Nanobody variants against a thioredoxin family protein

The target is a thioredoxin family protein from Actinomycetota, possibly just one domain of it, and the starting design is a 115-residue nanobody. All structures and outcomes here are computed, with nothing measured at the bench. Numbering runs sequentially along each chain rather than by an antibody scheme.

Target: MRITILTQASCHACDQAKLVLSRLAADYSFRVETIGLDTDEGRALAARNGVMFAPGVLIDGVMFSYGRLSEKRLRRHLSRSAVDTPGQPGPDRRRPSAAAHHNELHK

Starting design: QVQLQESGGGLVQAGGSLRLSCAASGSLSIKVVETWYRQAPGKQREWVATMTPDRFYLYASSVEGRFTLSRDNAKNTVYLQMNSLKPEDTAVYYCNLRVSGRDYWGQGTQVTVSS

Predicted structure:
């Protein structure tokens, strides 16, 4: 899996996205490619994928997000990719997706 | 069990260079995420750079192009090469290793850049 981050200079949200990637690297296996929006390649990728604000984030060439990168959303995506690995048991994830109710009770 | 020892800090003039070392004890897997942070007096701790060997190197925009991470696997040591140092780089630098959801921290090494 390759994550591409489209960045620009003096970009706080880009630094925050890099920090999100740094935190997730301990739990998930992925490569990161950084491409500047000041390059022809970066501009073309941004235009093709509708990236409106830095940073742009692509996963295996497919637009994932732009602007502030959500660690929670990316973690959920990476966890789904790990579960879909060939040989992983699908039925073992039964039920206890009762996570919806615990959000209302635990603060 | 991992223990970290930072070294290589000191006093340097603006434009100068330093190399920080973070030596780890114990066995490290290739899945180790190695991160440098810094903290200036009266400021919050700031992320500087992260590496994971064979996958990526990431740098804060304030240091990109000036700082370089590397690793010597034979010595279980990570290096932060700091070039073109500026007074705003003055801080205590901390090495962090994240292994299997656990964080290990060094005690910090002082870097002081005079104008």
């Amino acid at each position: 899996m390759r994550i591409t981050i489209l960045t620009q200079a003096s970009c706080h949200a880009c630094d925050q996205a890099k920090l999100v990637l740094s935190r997730l690297a301990a739990d998930y296996s992925f490569r990161v490619e950084t491409i500047g929006l000041d390059t022809d390649e970066g501009r073309a990728l941004a235009a093709r994928n509708g990236v409106m604000f830095a940073p742009g984030v692509l996963i295996d060439g497919v637009m994932f997000s732009y602007g502030r990168l959500s660690e929670k959303r990316l973690r959920r995506h990476l966890s789904r990719s790990a579960v879909d690995t060939p040989g992983q048991p699908g039925p073992d994830r039964r039920r206890p997706s009762a996570a919806a109710h615990h959000n209302e009770l635990h603060k | 069990q991992v223990q970290l020892q930072e070294s290589g800090g000191g006093l340097v003039q603006a434009g100068g260079s330093l190399r920080l070392s973070c030596a780890a004890s114990g066995s490290l897997s290739i899945k180790v995420v190695e991160t440098w942070y810094r903290q200036a007096p009266g400021k919050q701790r700031e992320w500087v750079a992260t590496m994971t060997p064979d996958r990526f190197y990431l740098y804060a925009s304030s240091v990109e192009g000036r700082f370089t991470l590397s690793r010597d696997n034979a010595k279980n040591t990570v290096y932060l090469q700091m070039n073109s140092l500026k007074p705003e780089d003055t801080a205590v630098y901390y090495c962090n290793l994240r292994v299997s959801g656990r964080d290990y921290w060094g005690q910090g090494t002082q870097v002081t850049v005079s104008s």

The nanobody lies along a target helix. Its framework Trp47 rests on target Lys18 and Leu19, Ser61 hydrogen-bonds to target Asp15, and Glu64 forms a salt bridge with Lys18. From CDR2, Leu58 and the Tyr59 backbone also meet that lysine, Thr50 hydrogen-bonds to target Ser22, and Phe56 covers target Phe30 and Val32. Val33 of CDR1 sits against target Ala25 and Ala26, the latter shared with Arg98 of CDR3.

With K31L+T52L+F56D+S100R in place, the binder is predicted to outbind the starting design. In a shifted pose, binder Leu52 reaches target Val32, where threonine only grazed Ala25. Binder Asp56 gives up target Phe30 but forms a salt bridge with target Arg31 and a hydrogen bond to the Val32 backbone, and binder Asp54 settles against the same arginine. Binder positions 31 and 100 make no steady contact before or after. Matching an acid to the arginine plausibly helps, though no mutation is isolated. All four carry forward.

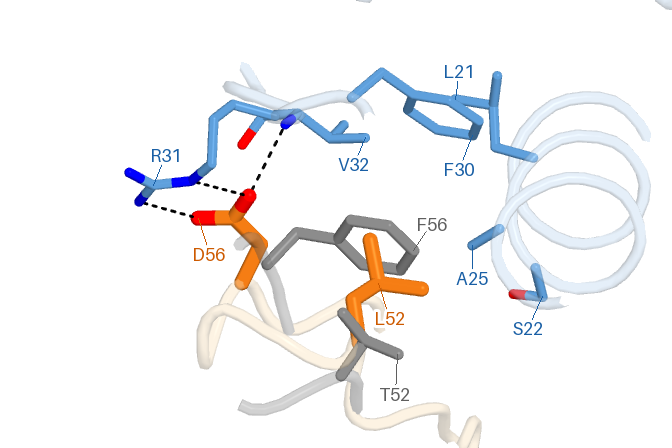
F56D and T52L near target Phe30, Arg31 and Val32, with old side chains gray, new ones orange and target residues blue. Throughout, dashed lines are the polar contacts of just the one model drawn; the text follows the consensus of the predictions, so the two can differ.

Modelling L31Y+L58D suggests far poorer binding than the best design so far. No reliable pose emerges. Binder Leu31 had no steady partner, but Leu58 lay against target Lys18. Aspartate could pair with lysine in principle, yet may be a poor substitute for nonpolar contact along its stem.

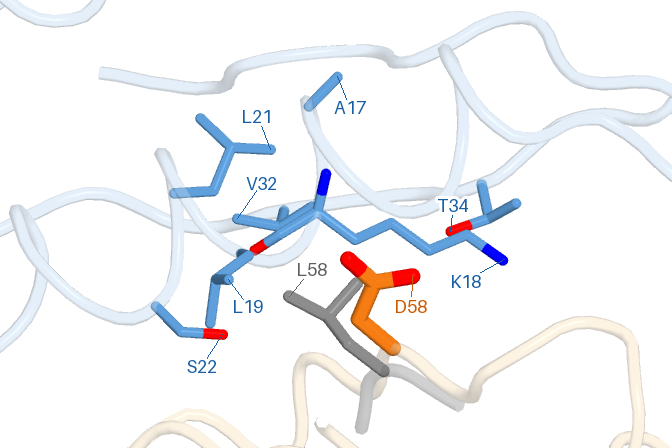
L58D, overlaid on the earlier pose, near target Lys18.

L52W+P53F is a large predicted loss for binding. Binder Leu52 touched target Val32 and Pro53 skimmed Ala25, but the variant cannot be placed with confidence. Two large rings may crowd this spot, or removing proline may reshape CDR2.

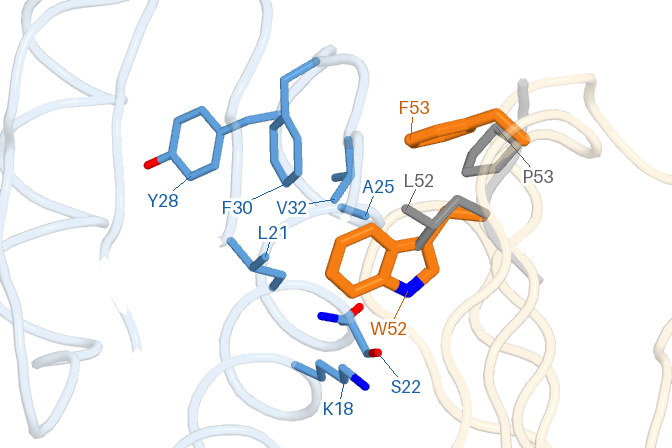
L52W and P53F, overlaid on the earlier pose, near target Ala25 and Val32.

After D56L+Y59E, the binder is expected to hold the target far more loosely. Binder Leu56 only brushes target Val32, without aspartate's salt bridge or hydrogen bond. Binder Glu59 keeps the backbone bond to target Lys18, but the pose moves, parting binder Asp54 from target Arg31 and binder Glu64 from Lys18. Losing both salt bridges probably matters.

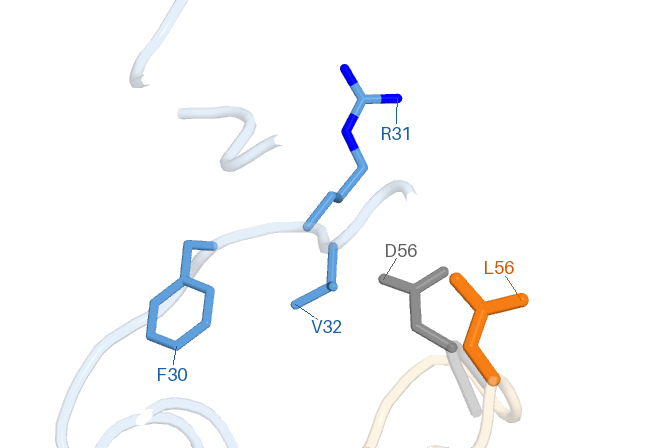
D56L beside target Phe30, Arg31 and Val32.

With T50H+D56A+L58Y+G101H, the modelled binder falls far short of the best design so far. Its placement is uncertain. Binder Gly101 had no steady contact, but the other mutations disturb the partners of target Ser22, Arg31 and Lys18 at once, so the cause cannot be narrowed down.

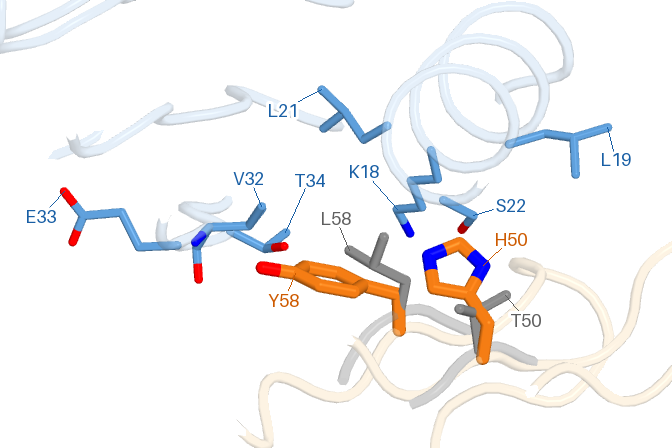
L58Y and T50H, overlaid on the earlier pose, near target Lys18 and Ser22.

Modelling R98L+R102G points to better binding. Binder Arg98 touched only target Ala26, whereas Leu98 also lies against Arg23, perhaps because it brings no competing positive charge. Binder position 102 stays out of contact. As the pose adjusts, binder Val33 gains target Ser22 and binder Arg100 hydrogen-bonds to the target Asp27 backbone. Both mutations are kept.

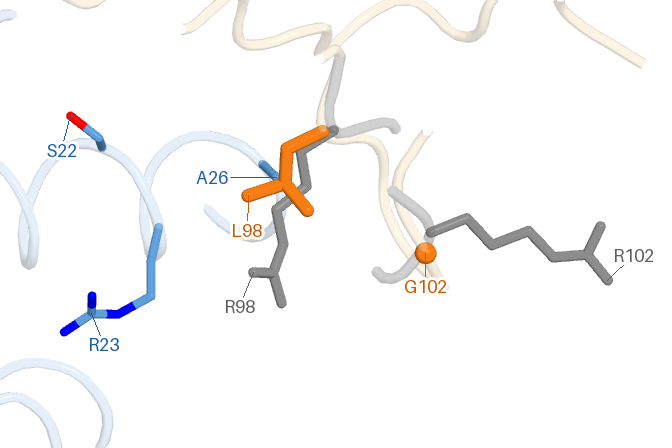
R98L and R102G near target Arg23 and Ala26, with the old binder overlaid on the new pose.

L98I+R100N is computed to be a large loss. No dependable pose is found. Isoleucine branches closer to the backbone and may fit target Arg23 and Ala26 less well than leucine, while asparagine may be too short to reach the target Asp27 backbone.

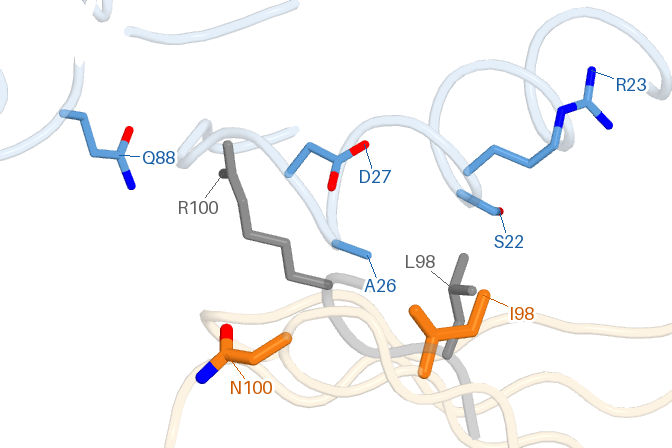
L98I and R100N, overlaid on the earlier pose, near target Arg23, Ala26 and Asp27.

After L58V+L98A, the predicted grip is far looser than that of the best design so far. Binder Val58 still meets target Lys18, but Ala98 loses target Arg23 and scarcely reaches Ala26. The pose shifts and binder Val33 leaves target Ser22. The shorter side chains probably leave the helix poorly covered.

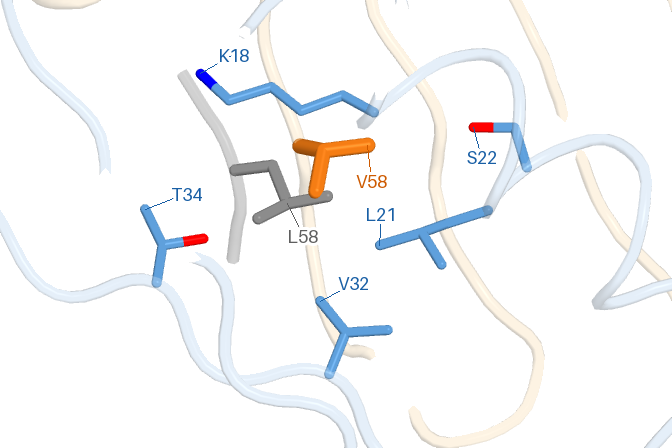
L58V near target Lys18, Leu21 and Ser22.

With I30S+L31R, the binder is predicted to outbind the best design so far. Binder Leu31 had come to rest on target Ala26. Arginine keeps that contact, adds target Ser29, and hydrogen-bonds to the backbones of target Ala25 and Tyr28. Helix ends expose carbonyl oxygens that suit arginine, making it the likelier contributor, since binder position 30 has no steady contact either way. Both mutations carry forward.

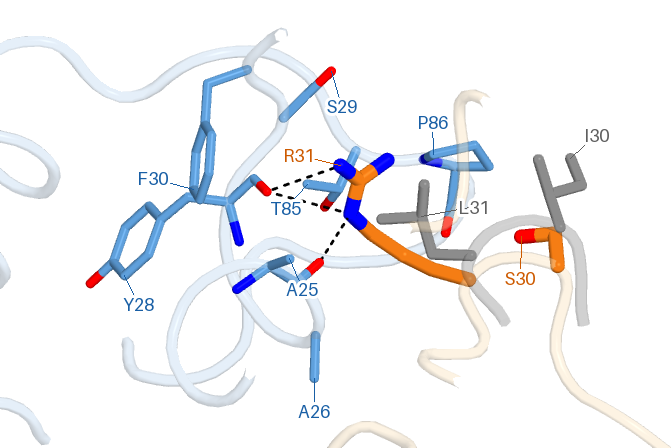
L31R and I30S near target Ala25, Ala26, Tyr28 and Ser29.

Modelling S30H+R31F+D56V+L98Q suggests poorer binding. Binder His30 remains unengaged, and Phe31 loses all of arginine's steady contacts. Binder Val56 keeps only packing against target Val32, and Gln98 only against target Ala26. The shifted pose also separates binder Val33 from target Ser22 and binder Asp54 from target Arg31, so several losses may contribute.

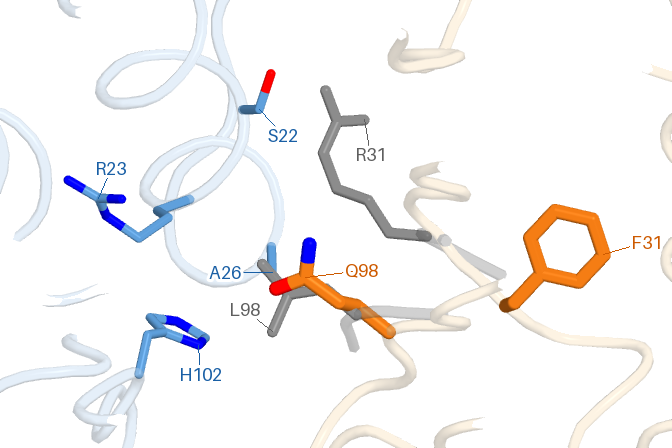
R31F and L98Q near target Arg23 and Ala26, with the old binder overlaid on the new pose.

R31Y+T50R is a large loss for predicted binding. The nanobody docks differently, with Tyr31 making none of arginine's contacts. Binder Arg50 abandons target Ser22 for salt bridges with target Glu33 and Glu41 and packing on Leu45, close to the like-charged Arg2. It may be too bulky for threonine's place against the helix.

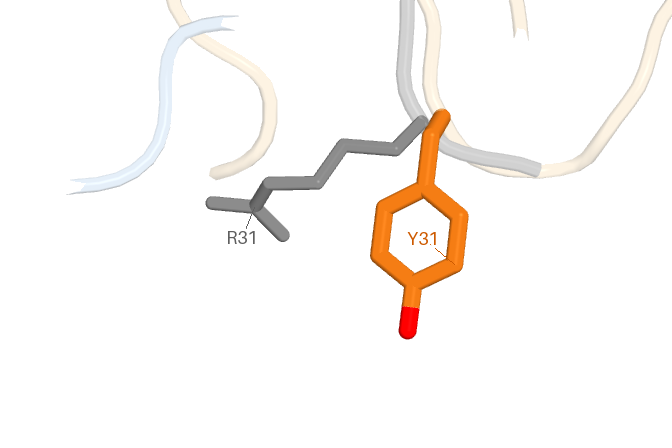
R31Y, with the old binder overlaid on the new pose and no target residue close enough to draw.

After L52S+P53G, the binder is expected to hold on far more loosely. The pose is unresolved. Serine removes the nonpolar bulk that met target Val32, and glycine may slacken CDR2 where proline grazed target Ala25.

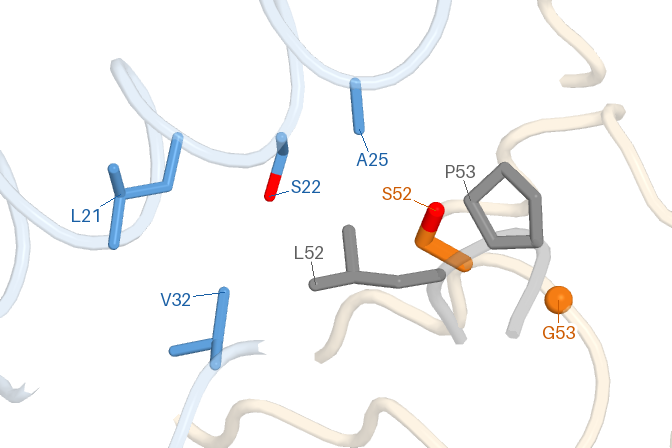
L52S and P53G, overlaid on the earlier pose, near target Ala25 and Val32.

With R55G+V99Q, the modelled binder roughly matches the best design so far. Binder position 55 has no steady contact in either form, and position 99 loses only a faint touch on target Ala26. The pose shifts, bringing binder Pro53 against target Ala25, while binder Asp54 trades target Arg31 for hydrogen bonds to Ser29 and the Phe30 backbone. These changes may offset each other. Neither mutation is kept.

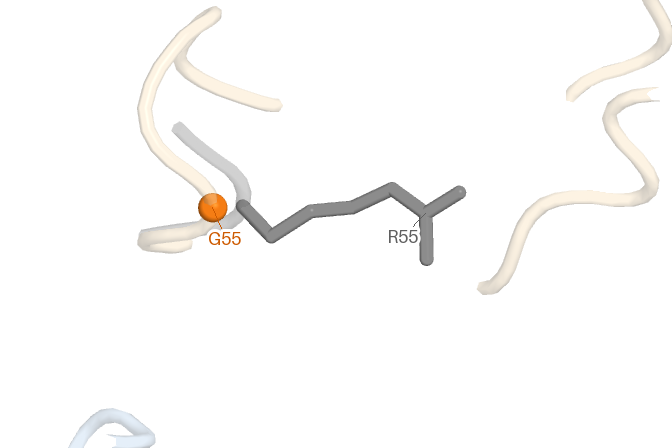
R55G, with the old binder overlaid on the new pose and no target residue close enough to draw.

Modelling R31L+D56N indicates poorer binding. In a shifted pose, binder Leu31 touches target Ala26 and Tyr28 but cannot supply arginine's hydrogen bonds. Binder Asn56 retains the bond to the target Val32 backbone while losing the salt bridge and packing. Charge or hydrogen bonding at either position could explain the drop.

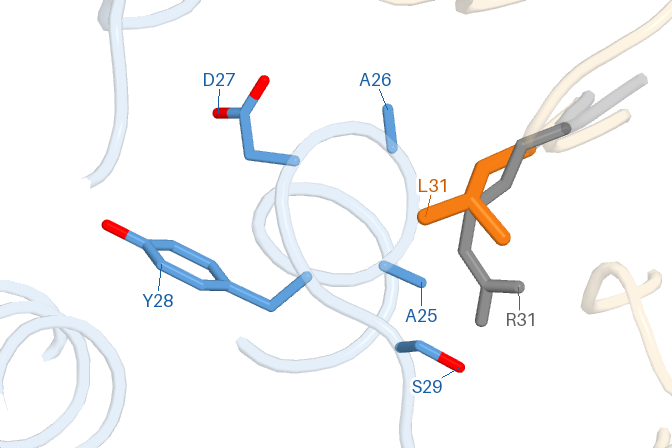
R31L near target Ala26 and Tyr28, with the old binder overlaid on the new pose.

E34R+L52F is about binding-neutral in the prediction. Binder position 34 stays out of contact. Binder Phe52 extends leucine's contact with target Val32 to Leu21, Ser22, Ala25 and Phe30, and binder Leu58 gains Val32, while binder Val33 loses Ser22. A ring therefore fits here, but the contacts do not explain why broader packing brings no gain. The pair is not adopted.

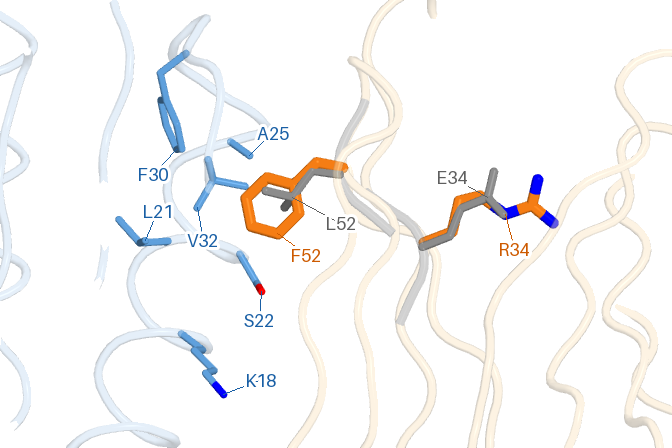
L52F and E34R, with target Leu21, Ala25, Phe30 and Val32 drawn.

After D54E+D56F, the binder is predicted to hold more loosely than the best design so far. Binder Glu54 hydrogen-bonds to target Ser29 instead of resting on Arg31. Binder Phe56 lies against that arginine but loses the salt bridge and the bond to the target Val32 backbone, again suggesting that packing cannot replace the acid.

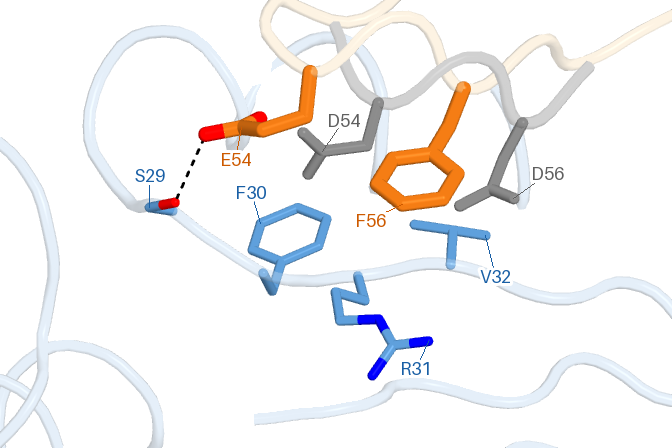
D56F and D54E near target Ser29, Arg31 and Val32.

The best design overall carries I30S+K31R+T52L+F56D+R98L+S100R+R102G. It is predicted to bind far better than the start, with a confidently modelled interface.

Final design: QVQLQESGGGLVQAGGSLRLSCAASGSLSSRVVETWYRQAPGKQREWVATMLPDRDYLYASSVEGRFTLSRDNAKNTVYLQMNSLKPEDTAVYYCNLLVRGGDYWGQGTQVTVSS

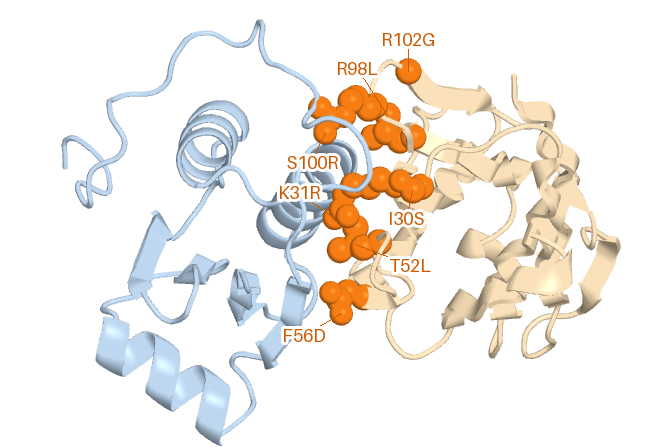
The final complex, with the target pale blue, the binder pale orange and side chains that differ from the start as orange spheres.

The predictions favor a binder that covers the target helix and makes polar contacts just beyond it. Binder Arg31 bonds to the backbone at the helix end, and Asp56 engages target Arg31 and Val32. Leucine suits binder position 98 against target Arg23 and Ala26, and position 58 against Lys18, while leucine or phenylalanine serves at 52 over Val32. Binder Arg100 reaches the target Asp27 backbone and Pro89, and the original Val33, Trp47, Thr50, Tyr59, Ser61 and Glu64 support the helix contact.

The predictions disfavor uncharged replacements for binder Arg31 or Asp56, bulky residues at 50, shrinking the leucines, and replacing Pro53 together with Leu52. Every variant combines mutations, so these preferences for single positions remain inferences.